# Tuning a minibinder against an SMI1/KNR4 family protein

Our target is an SMI1/KNR4 family protein from Vagococcus, possibly just one domain of it.

Target sequence: MNEWQIDSLASLDDNVSSFKEFIKSQSIYELDNYFILEYPRIERIFQLTLDQLHYADTLPKDFLLANDAQVVAMTIDGDFIVANDFHTWVIERSFYIEDIECFILPINKWWIAYFNQTLSSSILSL

Starting binder: MEEVKKILEEGFEAGFTREEMVELAKKLNRKALYLLEEEGEKGEEGEGAEMVRFLPPFFVMLKHQPFTAENFYSFINQ

Predicted structure:
Amino acid sequence: MNEWQIDSLASLDDNVSSFKEFIKSQSIYELDNYFILEYPRIERIFQLTLDQLHYADTLPKDFLLANDAQVVAMTIDGDFIVANDFHTWVIERSFYIEDIECFILPINKWWIAYFNQTLSSSILSL
Amino acid sequence: MEEVKKILEEGFEAGFTREEMVELAKKLNRKALYLLEEEGEKGEEGEGAEMVRFLPPFFVMLKHQPFTAENFYSFINQ
Repeated sequence: MNEWQIDSLASLDDNVSSFKEFIKSQSIYELDNYFILEYPRIERIFQLTLDQLHYADTLPKDFLLANDAQVVAMTIDGDFIVANDFHTWVIERSFYIEDIECFILPINKWWIAYFNQTLSSSILSL
Repeated sequence: MEEVKKILEEGFEAGFTREEMVELAKKLNRKALYLLEEEGEKGEEGEGAEMVRFLPPFFVMLKHQPFTAENFYSFINQ
């Protein structure tokens, strides 16, 4: 995204629905040849991944429901960005719970931090 | 899926480290995402879907089990 999209993100309500409506309205399906934001597709891939992981230490099947959360993006490497109205989670491709990075940021502010290069992540290739 | 397993076996047998196997698996994941998109357009389940089911457990093995031939071949031969 460029600087004009940062201003647009800052003007959004902090909820996930507002962010997803903005992304859809801008016809944004990918970012930086790294993030995928094509929602029916990435939500399906997230569910397929959950269905294959039967380990006690990987993400619970009910994680989205329990946290009132939605899949917002995935990376080309298989990591996921998941958010509710108050938190953003970066979920490493193996879905190990101990590796989940939780940010106390709504998704629009999380993306602003990404563009300002102020995010720190051991999972993402920033 | 036989091609994916062959590629992973060839890397392992060539002496790839854990990190090199992770990078190889990431490249296969990118191919899986491409194939899955094409399969969705055609309404067919194919190799892309199989790869998307296979790779997450493989990443778990690479991340959280000792990197040994026993663990690798036990996984591949399932």

Every structure here is computed, as is every verdict on whether binding rises, falls or holds; nothing is measured.

## Step 1: Positions 29 and 59

We begin by changing binder asparagine 29 to histidine and phenylalanine 59 to tyrosine. Asn29, in helix 2, hydrogen-bonds to the backbone of target Ile76, while Phe59, in helix 3, rests against target Arg93 and Ser94.

The pair is predicted to be harmless, and the starting design remains our best so far, the incumbent. His29 loses the hydrogen bond and only grazes the target. Tyr59 keeps both partners, as we might expect from a similar ring.

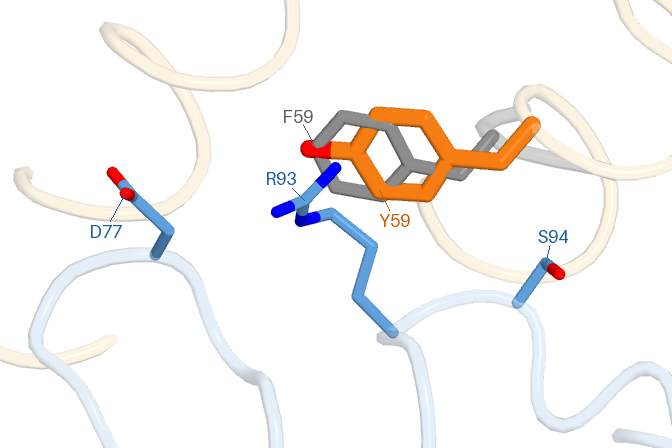
Phenylalanine 59 to tyrosine near target Asp77, Arg93 and Ser94, with the old side chain gray, the new one orange and target residues blue. In every panel, a dashed line is a polar contact in that particular model; a bond that most other predictions lack is treated as absent in the text.

## Step 2: Position 56

Next, we take binder proline 56 to glycine. This helix 3 proline lies against target Thr49 and Leu53.

The mutation is predicted to be harmful, so we drop it. No reliable bound arrangement emerges. Glycine removes the ring and loosens the backbone, which may be costly in this particular sequence.

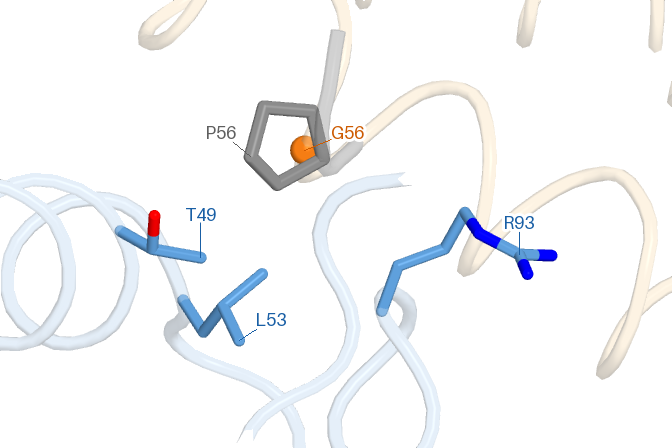
Proline 56 to glycine, with target Thr49, Leu53 and Arg93.

## Step 3: Position 34

Now consider binder tyrosine 34 to arginine, at a helix 2 position that just brushes target Arg41.

This one is predicted to be harmless, and the incumbent stays. Arg34 is equally peripheral, which probably explains why such different chemistry matters so little.

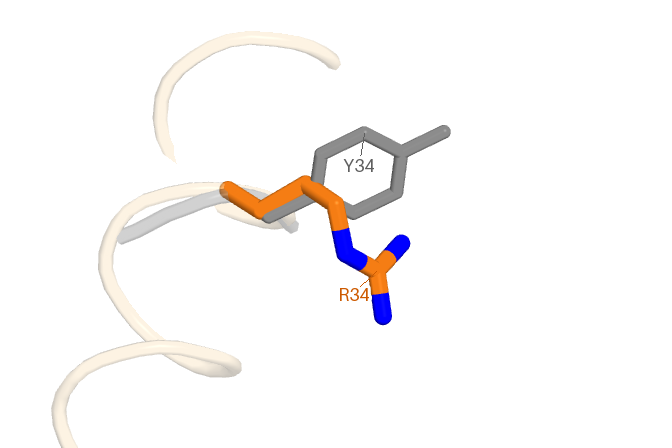
Tyrosine 34 to arginine, with no target residue near enough to draw.

## Step 4: Positions 26 and 36

Two mutations arrive together in binder helix 2: lysine 26 to histidine and leucine 36 to valine. Lys26 lies against target Asp77 and the like-charged Arg93; Leu36 meets target Ile45.

Together they are predicted to be harmful, and we keep neither. The binder cannot be placed with confidence. Both replacements have less reach, but we cannot tell which is responsible.

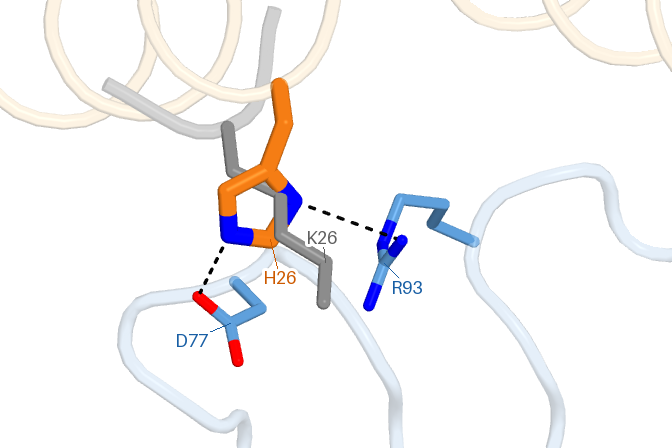
Lysine 26 to histidine, with target Asp77 and Arg93.

## Step 5: Position 29

What about binder asparagine 29 to glutamine? Recall that Asn29 hydrogen-bonds to the backbone of target Ile76.

The mutation is predicted to be helpful, giving us a new incumbent. Gln29 trades that bond for packing against target Asp77 and Gly78. Its extra methylene may let it settle more comfortably along this loop.

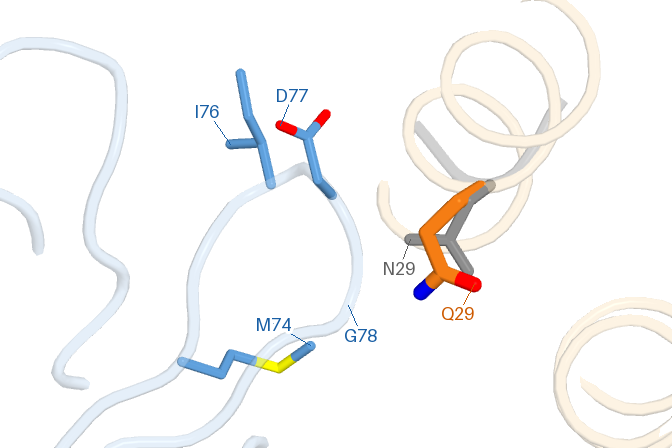
Asparagine 29 to glutamine, with target Met74, Ile76, Asp77 and Gly78.

## Step 6: Position 56

With Gln29 in place, we try binder proline 56 to glycine, again removing the ring that meets target Thr49 and Leu53.

Here it is predicted to be harmful, and proline stays. Gly56 hardly reaches either partner, and Gln29 loses its packing on target Asp77 and Gly78. New contacts, binder Leu33 with target Ile45 and binder Val60 with target Thr58, apparently fail to compensate.

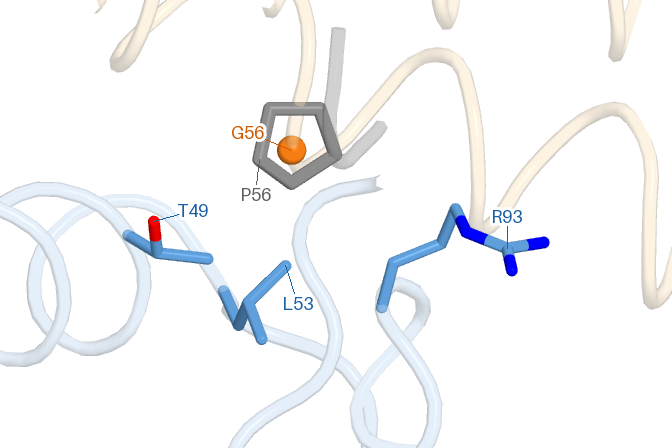
Proline 56 to glycine, beside target Thr49, Leu53 and Arg93.

## Step 7: Positions 33 and 56

We now combine binder leucine 33 to alanine with proline 56 to aspartate. Leu33, in helix 2, nestles against target Met74 and Ile76 and makes a backbone hydrogen bond with target Arg41. Pro56 still meets target Thr49 and Leu53.

The combination is predicted to be very harmful and is discarded. There is no trustworthy complex to inspect. Shrinking a hydrophobic side chain could hurt, and so could placing a charge beside the target's leucine.

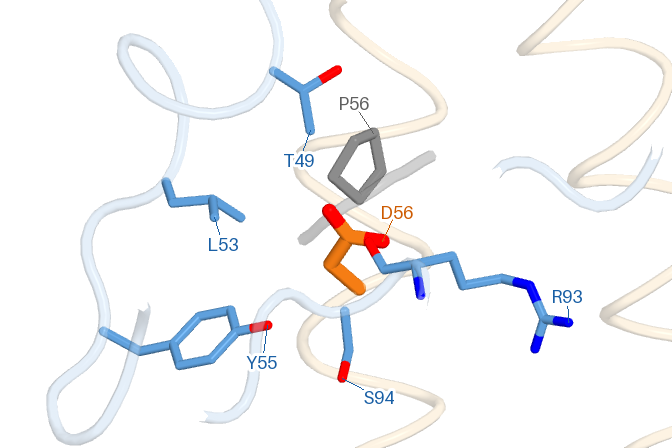
Proline 56 to aspartate, with target Thr49, Leu53, Tyr55, Arg93 and Ser94.

## Step 8: Position 26

Take binder lysine 26 to arginine, at the spot beside target Asp77 and Arg93.

Although the charge is preserved, this is predicted to be very harmful, and we keep lysine. With no dependable placement we can only guess, but the bulkier guanidinium group may fit poorly next to the target's own arginine.

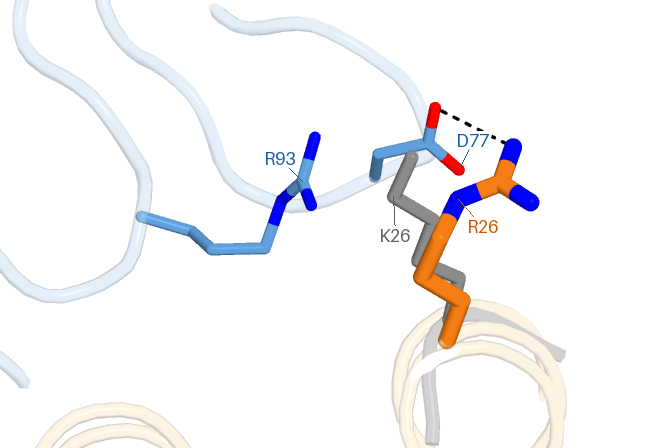
Lysine 26 to arginine, with target Asp77 and Arg93.

## Step 9: Positions 9 and 41

Here we reverse two binder charges: glutamate 9 to lysine in helix 1, and glutamate 41 to lysine in helix 2. Neither glutamate touches the target consistently.

The pair is predicted to be helpful and joins the incumbent. The lysines make no lasting contact either, so contacts do not explain the gain. Perhaps a less negative binder suits this acidic target.

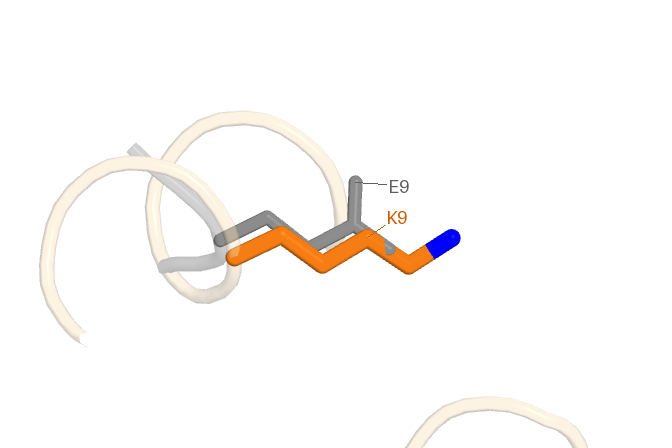
Glutamate 9 to lysine, with no target residue within drawing range.

## Step 10: Position 53

Moving to helix 3, we change binder arginine 53 to tryptophan. The arginine leans on target Gln52.

We reject this mutation, which is predicted to be very harmful. It yields no convincing docked structure. A rigid, bulky ring may be a poor substitute for a flexible polar chain beside that glutamine.

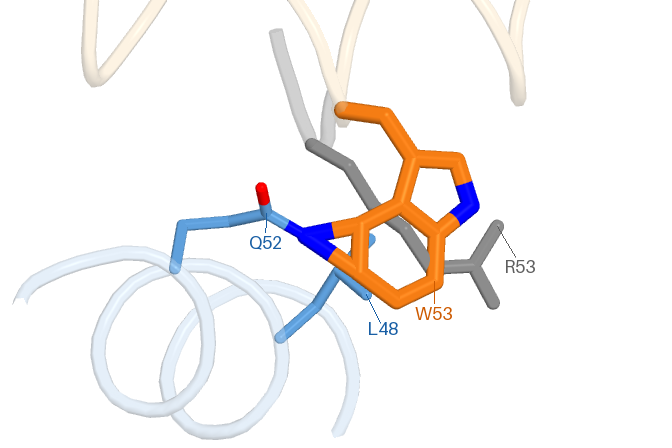
Arginine 53 to tryptophan, with target Leu48 and Gln52.

## Step 11: Positions 37 and 45

This step pairs binder glutamate 37 to glutamine with glutamate 45 to histidine. Glu37, in helix 2, forms a salt bridge with target Arg41, close to the like-charged target Glu38. Glu45, in a loop, bridges to target Arg44.

These mutations are predicted to be harmful, leaving the incumbent in place. Gln37 still touches Arg41, but both salt bridges vanish, and His45 finds no stable partner. Losing those charge pairs likely outweighs any relief from repulsion.

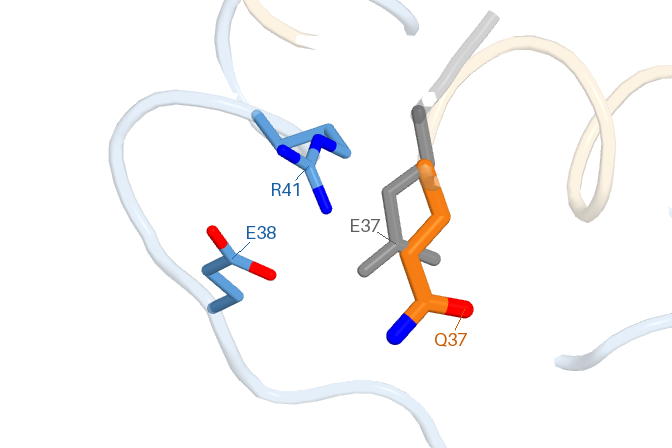
Glutamate 37 to glutamine, with target Glu38 and Arg41.

## Step 12: Position 33

Now we try binder leucine 33 to glutamine alone, at the position touching target Met74, Ile76 and Arg41.

It is predicted to be very harmful, so leucine remains. Gln33 keeps Met74 and hydrogen-bonds to the backbone of target Thr75, but loses Ile76 and the bond to Arg41. This largely greasy patch seems to prefer a hydrophobic partner.

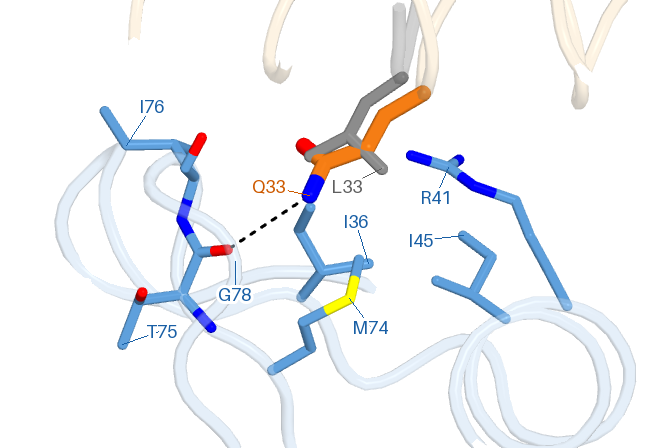
Leucine 33 to glutamine, with target residues including Arg41, Met74, Thr75 and Ile76.

## Step 13: Positions 29 and 33

We change binder glutamine 29 to lysine and leucine 33 to glutamate. Gln29 sits against target Asp77 and Gly78, and Leu33 against target Met74 and Ile76.

This pairing is predicted to be very harmful and goes no further. Lys29 makes only glancing contact, while Glu33 lies against target Ile45 and Met74. Burying a charge there is plausibly expensive, even though binder Lys26 gains a salt bridge with target Asp77.

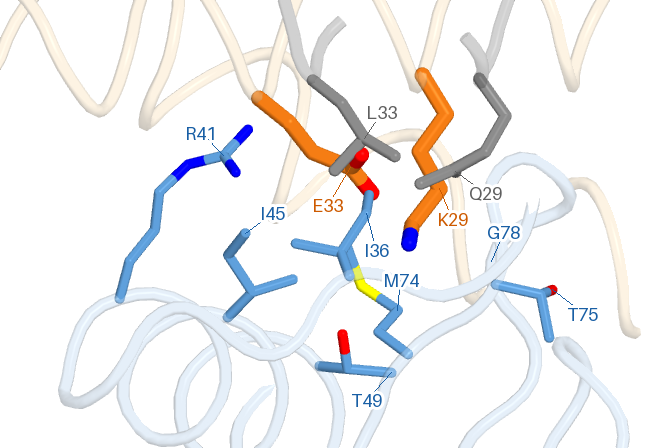
Glutamine 29 to lysine and leucine 33 to glutamate, with target residues including Ile45, Met74 and Gly78.

## Step 14: Positions 37 and 63

Next come binder glutamate 37 to glutamine and lysine 63 to arginine. Glu37 pairs with target Arg41, and Lys63, in helix 3, with target Asp99.

The two are predicted to be harmful together, and neither is retained. Arg63 preserves its salt bridge and packs against target Tyr96, whereas Gln37 loses its bridge. As in step 11, suspicion falls on position 37, although neither step isolates it.

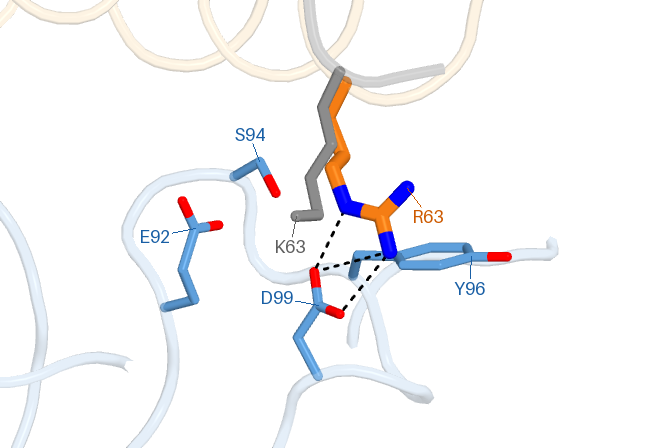
Lysine 63 to arginine, with target Glu92, Ser94, Tyr96 and Asp99.

## Step 15: Positions 59 and 63

Within binder helix 3, we take phenylalanine 59 to aspartate and lysine 63 to tyrosine. Phe59 covers target Arg93 and Ser94, and Lys63 bridges to target Asp99.

The result is predicted to be very harmful, so the incumbent stands. Asp59 gains a salt bridge with Arg93 but approaches the negative target Glu92, and Tyr63 lets go of Asp99. The new bridge probably cannot repay the lost ring and charge pair.

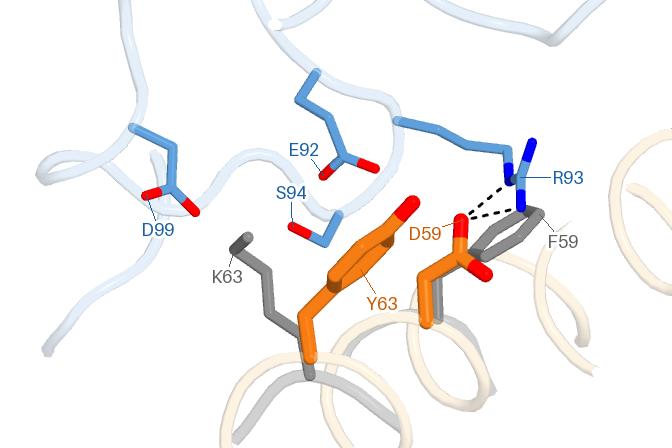
Phenylalanine 59 to aspartate and lysine 63 to tyrosine, with target Glu92, Arg93, Ser94 and Asp99.

## Step 16: Position 56

On the incumbent carrying Lys9, Gln29 and Lys41, we make binder proline 56 to glycine. The proline's partners remain target Thr49 and Leu53.

The mutation is predicted to be very helpful, and we adopt it. Gly56 only skims the target, but the binder shifts. Its Gln29 moves from target Asp77 and Gly78 to Arg93, its Arg30 packs against target Asp77, and its Leu36 reaches target Leu48. Its Leu33 loses the backbone bond to target Arg41.

Removing the ring may permit this new seating. Yet only the two lysines distinguish this design from step 6, and the contacts do not explain how they reverse the outcome.

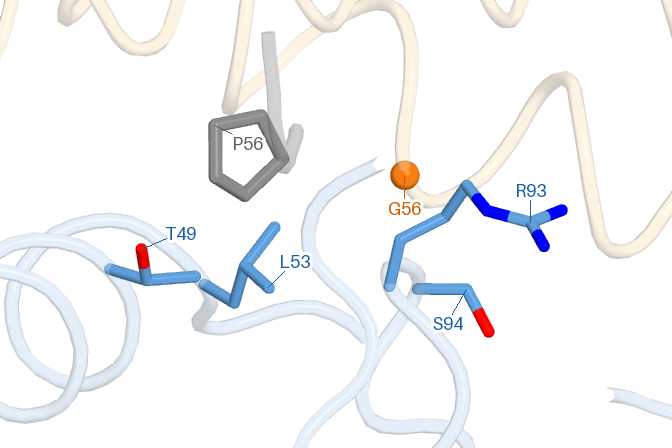
Proline 56 to glycine, shown with target Thr49, Leu53, Arg93 and Ser94.

## What this target wants

Our best design carries Lys9, Gln29, Lys41 and Gly56. It has a confidently modelled interface and is predicted to bind far better than the start.

Final binder: MEEVKKILKEGFEAGFTREEMVELAKKLQRKALYLLEEEGKKGEEGEGAEMVRFLGPFFVMLKHQPFTAENFYSFINQ

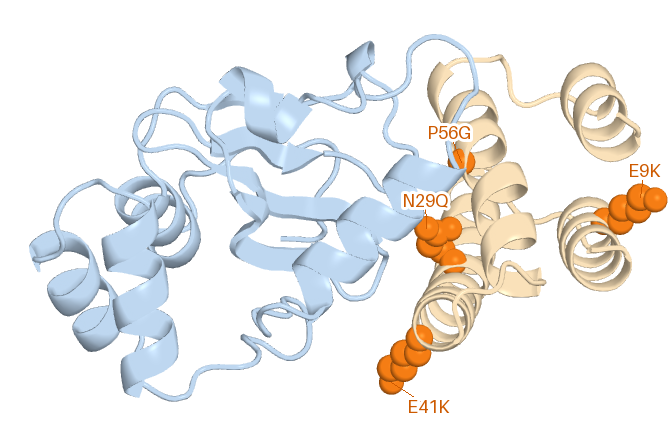
The final complex, with the target pale blue, the binder pale orange and side chains that differ from the start as orange spheres.

Along binder helix 2, the predictions favor lysine at 26 and glutamine at 29 near target Arg93, a positive Arg30 against target Asp77, a hydrophobic Leu36 against target Leu48, and an acidic Glu37 against target Arg41. They also favor leucine at 33, though it was tested only before the shift and is not among the final contacts.

Along binder helix 3, they favor a polar Arg53 bonding to target Gln52, an aromatic ring at 59 against target Arg93, and a positive residue at 63 near target Asp99. Binder Val52, Pro57, Val60 and His64, never varied, supply packing across target Leu53, Tyr55 and Tyr96.

The predictions argue against arginine at 26, tryptophan at 53, polar replacements at 33 and, less certainly, neutralizing Glu37. They favor glycine at 56 only in the design with Lys9 and Lys41, so judge that mutation together with the sequence around it.